Target, a WSC domain-containing protein from Elysia marginata: MALWMGCYHSTGDADVFPNTGMVNLRSQIDWNLWKRVGHGEDIIKKCGEEALKKGVHNFGVEFYGECYFGNSPDYSQREVQTSDGCDQHCKWDVGGPDTMVIYNLVWDDRRKTQ

Starting binder, an 83-residue minibinder: LKFLVIDKKIHEKIIKKFEEKIKDLKGKKKRLKASKIGDKVIFYLEEIDKNGNGKIVAKLITKAKDVEKGENIKVESIEVIKN

In silico complex, binder last:
């Protein structure tokens, strides 16, 4: 489960998720689907599945399909300042050229029930 | 297992549910967190100070199935957390 955390300004992988490798999924974007439904959920899910494999708690989607990963994203200095800016800069619930949408992985705590 | 996305619309719905029960939250910078335990999702509301530091001030319990549907999310409880 991935929780939308917000739209943030980002100029590269070192700004929000330092020392993480990027996974580029931009070639897998179905642009006609995005235009029809208004969301990049297919890419968000793929980024989230990759984050699960890596065992991290957070991921970000920049430039429509560049996935970044980590456990301690820097929320404090990069937030988009206006609600209109968030809708314009993060239209598909993913980041644009200079923005990133951050997600928090909500893990099912099955380990405590066993 | 289905990979679920809690999108911006659901996030805003949950924030509104907190604000309906806790009027002192209006005008404050807030951040949402979540935990899944069995068939429930617990949302935690964080109040963010001017330094960017967060403090959890409330929680909201709902069914995971309601969150998956994204509509008609029933609130099982809302509790203020004293710090």
């Amino acid at each position: 489960m991935a929780l939308w955390m917000g739209c943030y300004h980002s100029t590269g992988d070192a700004d929000v998720f330092p020392n993480t490798g990027m996974v580029n999924l931009r070639s897998q974007i179905d642009w006609n689907l995005w235009k029809r439904v208004g969301h990049g959920e297919d890419i968000i899910k793929k980024c989230g599945e990759e984050a699960l494999k890596k065992g991290v708690h957070n991921f970000g989607v920049e430039f429509y399909g560049e996935c970044y990963f980590g456990n301690s994203p820097d929320y404090s200095q990069r937030e988009v300042q206006t609600s209109d800016g968030c809708d314009q800069h993060c239209k598909w619930d993913v980041g644009g050229p200079d923005t990133m949408v951050i997600y928090n992985l909500v893990w099912d705590d099955r380990r405590k029930t066993q | 297992l289905k990979f679920l996305v809690i999108d911006k619309k659901i996030h805003e719905k949950i924030i509104k549910k907190f604000e309906e029960k806790i009027k002192d939250l209006k005008g404050k910078k807030k951040r949402l967190k979540a935990s899944k335990i069995g068939d429930k999702v617990i949302f935690y509301l964080e109040e963010i100070d001017k330094n960017g530091n967060g403090k959890i001030v409330a929680k909201l319990i709902t069914k995971a199935k309601d969150v998956e549907k994204g509509e008609n999310i029933k609130v099982e409880s809302i509790e203020v957390i004293k710090n």

The site centers on the target's first strand, M1 to M5, which pairs with the binder's first strand through backbone hydrogen bonds. Around it lie a target helix carrying I44, K45, G48 and L52, the stretch from Y103 to D108, and the acidic E79 and D87.

All structures and binding effects here are computed, and none are measured. Each candidate edits the parent, the best binder so far, and is compared with it.

Binder K9 has no steady target contact, and G38 only grazes target D108. Is binding enhanced by K to T at position 9 with G to Q at position 38?

Prediction: No, it is essentially unaltered, and the parent stays. T9 makes no lasting contact either, and Q38 merely brushes target D108 and R110. Both seem too peripheral to matter much.

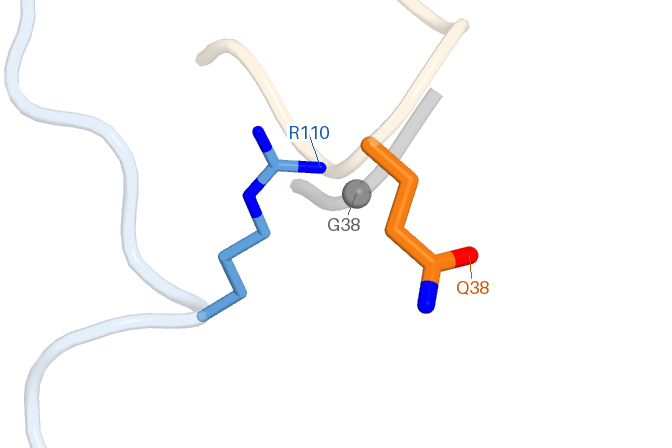
G to Q at position 38 near target R110, with the old side chain gray, the new one orange and target residues blue. Here and below, any dashes link polar atoms that lie close in one sampled model; only those that persist from model to model count as bonds in the text.

Binder K8 lies against target W4 and forms a salt bridge with target D87. Does K to L at position 8 hurt binding?

Prediction: Yes, badly, and the edit is dropped. No reliable bound pose emerges. Leucine is hydrophobic but cannot pair with an aspartate, so the lost charge is a likely cause.

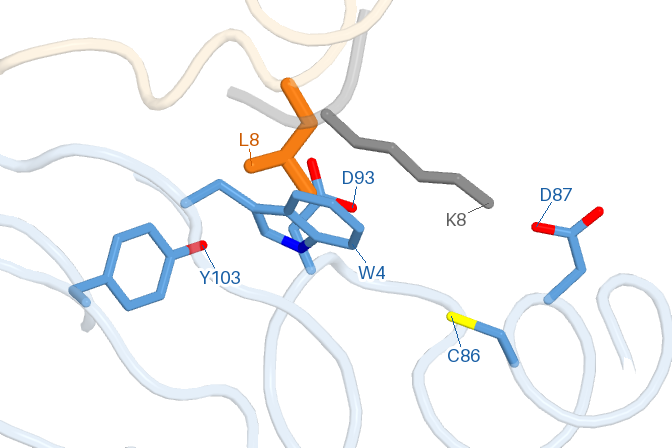
K to L at position 8, overlaid on the parent's pose, with target W4, D87 and D93.

Binder A34, in the second strand, rests on target V106. Up, down, or flat: binding after A to W at position 34?

Prediction: Far down, so alanine stays. The complex again has no dependable pose. A space that suits a methyl group probably cannot take an indole ring.

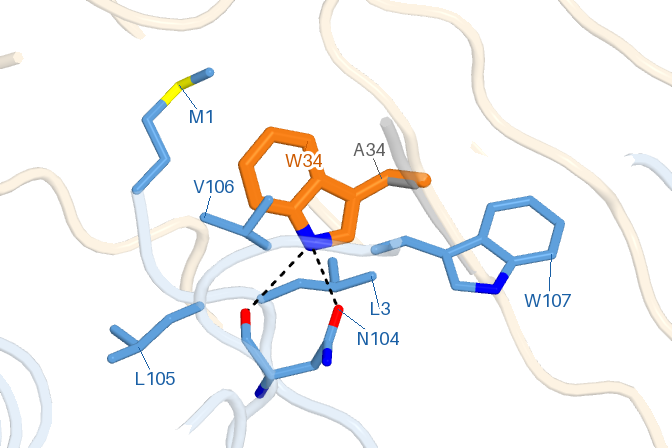
A to W at position 34, with target M1, L3, N104 and V106.

Binder L4 touches target M1, and I6 touches target M1 and L3; both also belong to the strand pairing. Is binding diminished by L to F at position 4 with I to V at position 6?

Prediction: No, it is enhanced, and this becomes the parent. F4 and V6 keep the same partners. Binder F3 gains target M1 and G38 gains a backbone hydrogen bond to target D108, while A34 and K36 lose some packing. The fit around target M1 may improve, but neither edit can be credited alone.

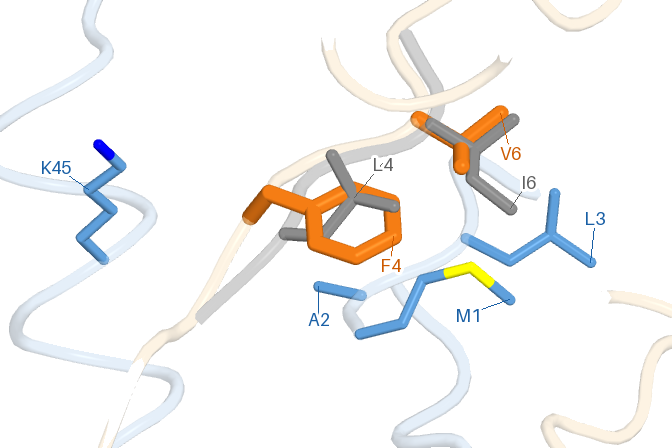
L to F at position 4 and I to V at position 6, with target M1, A2, L3 and K45.

Binder D7 sits near the similarly charged target D93, and K29 has no steady contact in this parent. Is binding enhanced by D to E at position 7 with K to M at position 29?

Prediction: No, it is about the same, and neither edit is kept. E7 reaches target H39 but lies near both target E41 and D93, and M29 finds no partner. Binder A34 regains target V106, while K8 loses its salt bridge. Gains and losses may cancel.

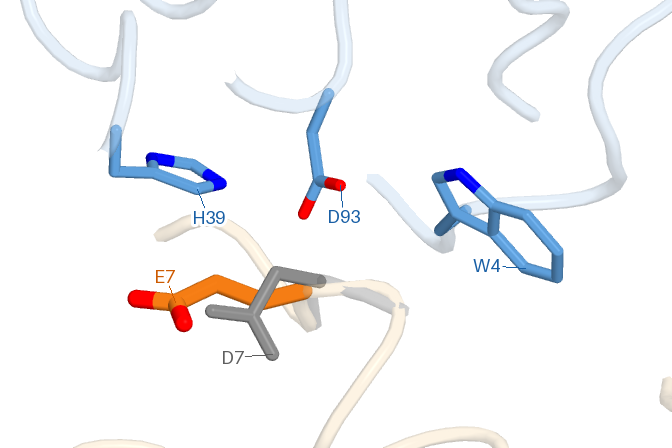
D to E at position 7, with target W4, H39 and D93.

Binder D7, still close to target D93, links the first strand to the first helix. Does D to P at position 7 hurt binding?

Prediction: No, it helps, and P7 is carried forward. Proline rests against target H39, and binder K8 gains a backbone hydrogen bond to target D93. Binder A34 and F43 pick up target V106 and M1, respectively, though F3 loses target L52. Unlike glutamate, proline removes the charge repulsion, and it may also stiffen the loop.

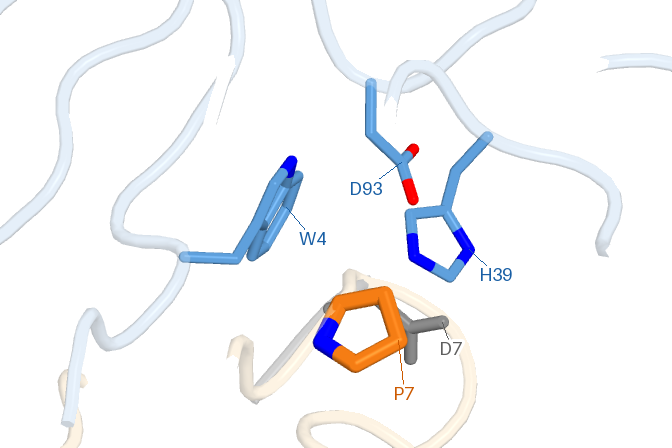
D to P at position 7, with target W4, H39 and D93.

Binder L1 has no steady contact, and K8 now touches target W4 and hydrogen-bonds to target D93. Up, down, or flat: binding after L to M at position 1 with K to R at position 8?

Prediction: Flat, so the parent stands. The new methionine stays unengaged. R8 keeps lysine's contacts and adds target C86 and a salt bridge to target D87. The contacts do not explain why this brings no gain.

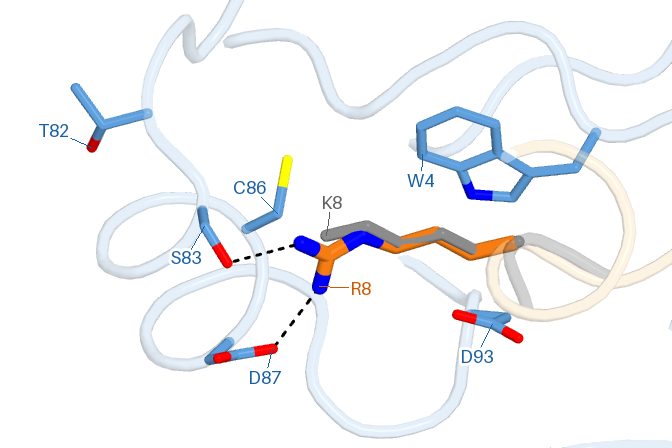
K to R at position 8, with target W4, C86, D87 and D93.

Binder F4 leans on target M1 and pairs its backbone with target A2. Is binding diminished by F to K at position 4?

Prediction: Yes, greatly, and F4 stays. The backbone pairing survives, but K4 loses target M1, as do binder V41 and F43. A charged side chain apparently disrupts the hydrophobic cluster around that methionine.

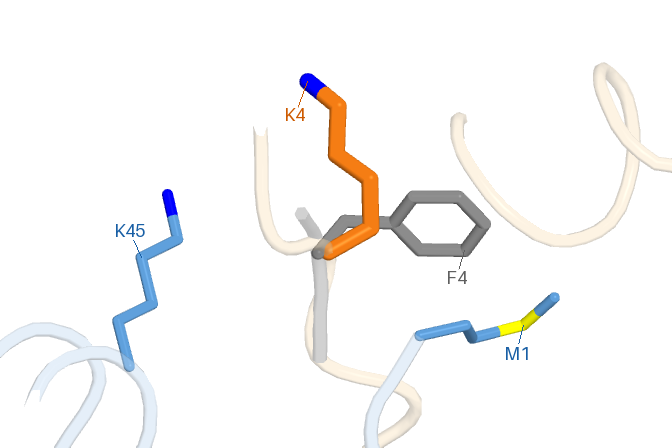
F to K at position 4, with target M1 and K45.

Binder K8 contacts target W4 and D93, while K36 forms a salt bridge with target D108 and pairs its backbone with target D109. Is binding enhanced by K to R at position 8 with K to M at position 36?

Prediction: Yes, enhanced, making this the new parent. R8 again adds target C86 and D87. M36 keeps the backbone pairing and trades the salt bridge for packing against target M1 and V106, while binder F3 recovers target L52. Since R8 brought no gain in its earlier combination, M36 plausibly helps by extending the hydrophobic cluster, though it is not tested alone.

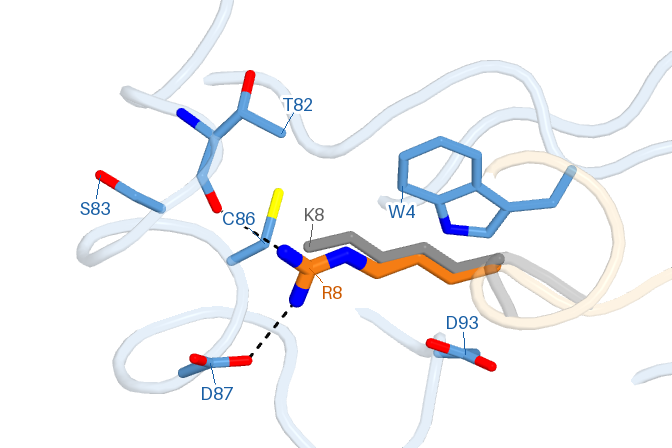
K to R at position 8, with target W4, S83, C86, D87 and D93.

Binder R8 touches target W4 and C86 and bonds with target D87 and D93. Does R to E at position 8 hurt binding?

Prediction: Yes, it hurts, and R8 is retained. E8 keeps target W4 and the backbone hydrogen bond, but loses target C86 and the salt bridge and puts negative charge beside target D93. Together with the leucine result, this suggests that the acidic patch prefers a positive partner.

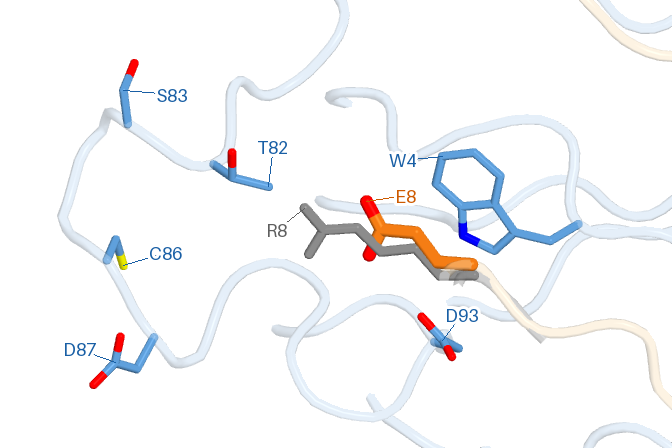
R to E at position 8, with target W4, C86, D87 and D93.

Binder E68, in the second helix, makes no lasting contact with the target. Up, down, or flat: binding after E to A at position 68?

Prediction: Flat, and the edit is set aside. A68 is also away from the interface, which probably explains the indifference.

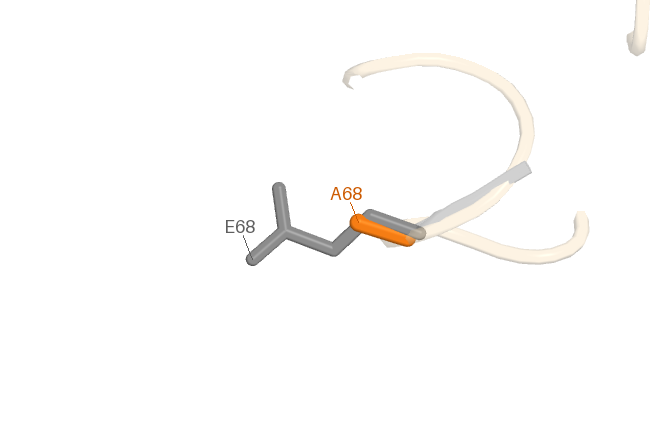
E to A at position 68, with no target residue close enough to draw.

Neither binder I15, in the first helix, nor D24, in a loop, steadily touches the target. Is binding diminished by I to V at position 15 with D to S at position 24?

Prediction: No, it is essentially unchanged, and the parent remains. Neither replacement engages the target, and the fold appears to tolerate both.

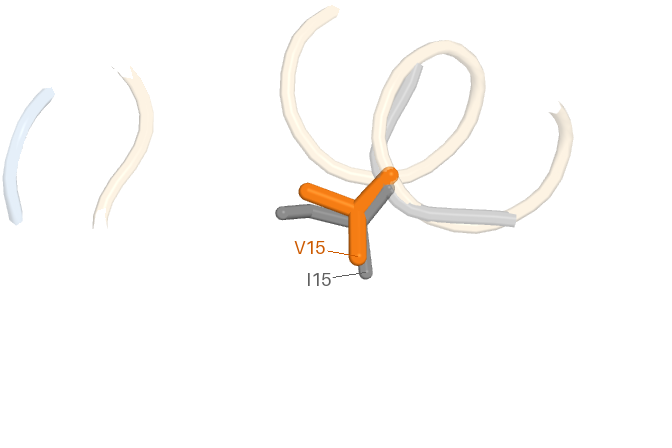
I to V at position 15, with no target residue in range.

Binder V5, within the paired strand, sits against target I44. Is binding enhanced by V to A at position 5?

Prediction: No, it is diminished, so valine stays. A5 only skims target A2 and I44, although binder F3 gains target E49. Alanine is probably too short to fill the space, and it favors strands less than valine does.

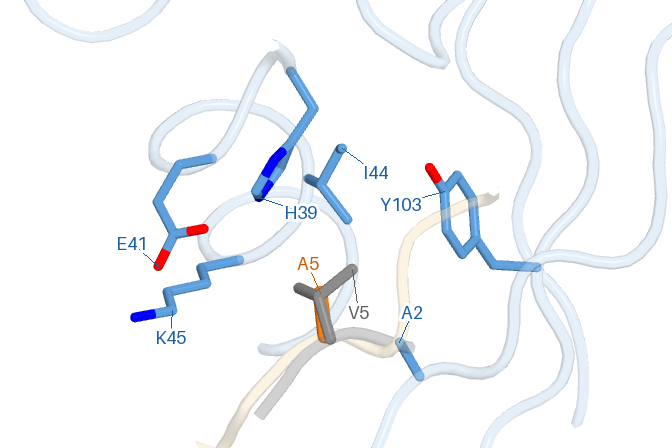
V to A at position 5, with target A2, I44, K45 and Y103.

Binder K33 grazes target L3, and I56, in the fourth strand, has no steady contact. Does K to Q at position 33 with I to K at position 56 hurt binding?

Prediction: No, binding is about the same, and the parent is kept. Q33 hydrogen-bonds to target N104, while K56 finds no partner. Such a bond may do little more than replace one to water.

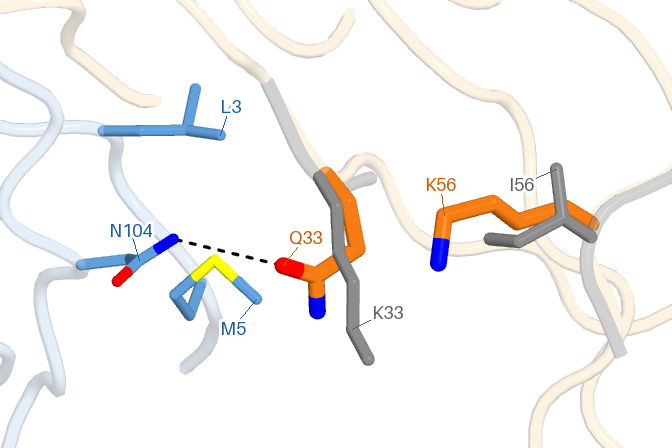
K to Q at position 33 and I to K at position 56, with target L3, M5 and N104.

Binder M36 covers target M1 and V106, and F43 also touches target M1. Up, down, or flat: binding after M to R at position 36 with F to V at position 43?

Prediction: Sharply down, and both edits are discarded. R36 keeps the backbone pairing but packs against target D108 instead, while V43 and binder F4 lose target M1. A new hydrogen bond from binder S35 to target D109 does not compensate. Uncovering target M1 is the likely cost, though the edits' shares cannot be separated.

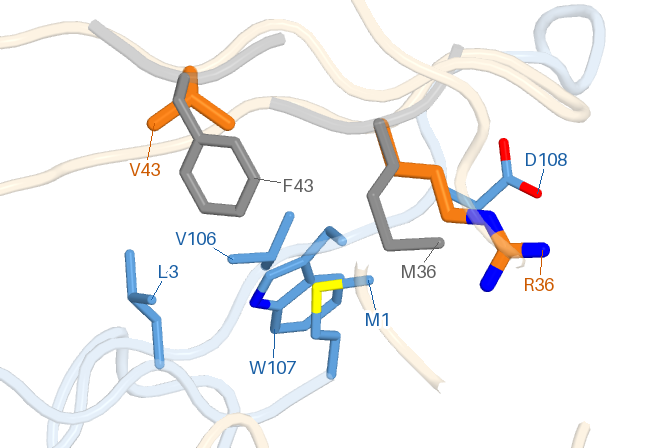
M to R at position 36 and F to V at position 43, with target M1, V106 and D108.

Binder F3 nestles among target M1, A2, K45, G48, L52 and L105, and A34 rests on target V106. Is binding diminished by F to W at position 3 with A to Y at position 34?

Prediction: Yes, severely, so the parent holds. W3 exchanges target M1 for E49. Y34 packs against target M1, L3, N104 and V106 and adds hydrogen bonds, but binder M36 loses target V106 and G38 loses its bond to target D108. Crowding at position 34 would fit the earlier tryptophan result, although W3 may contribute.

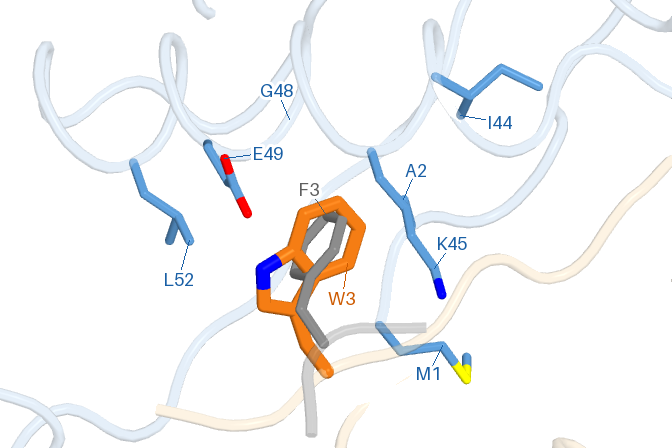
F to W at position 3, with target M1, A2, K45, G48, E49 and L52.

The best design overall carries F4, V6, P7, R8 and M36. It has a confidently modelled interface and is predicted to bind far better than the starting binder.

Final binder: LKFFVVPRKIHEKIIKKFEEKIKDLKGKKKRLKASMIGDKVIFYLEEIDKNGNGKIVAKLITKAKDVEKGENIKVESIEVIKN

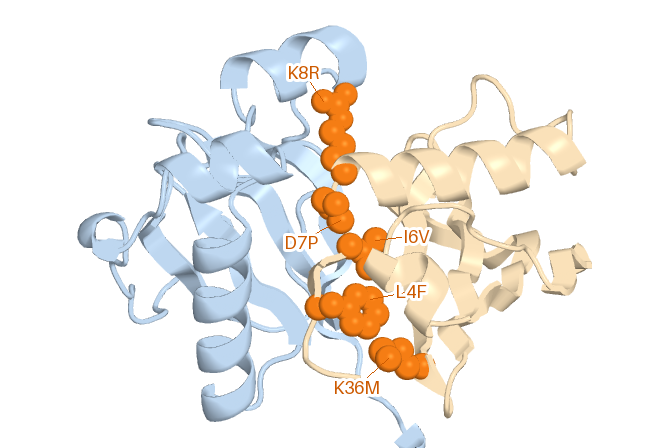
The final complex, with the target pale blue, the binder pale orange and side chains that differ from the start as orange spheres.

What does this target want from a binder?

The predictions favor a strand whose positions 4 and 6 pair with the backbone of target A2 and W4, backed by hydrophobic cover for target M1 from binder F3, F4, V6, M36, V41 and F43. Phenylalanine at position 3 also reaches the target helix around G48, and valine at position 5 suits target I44 better than alanine does. They favor proline over an acid at position 7, a long positive side chain at position 8 between target W4 and D87, and a small residue at position 34 against target V106.

They disfavor lysine at position 4, leucine or glutamate at position 8, large aromatics at position 34, and combinations that strip cover from target M1. Edits away from the interface make little predicted difference, and extra contacts do not by themselves mean stronger predicted binding.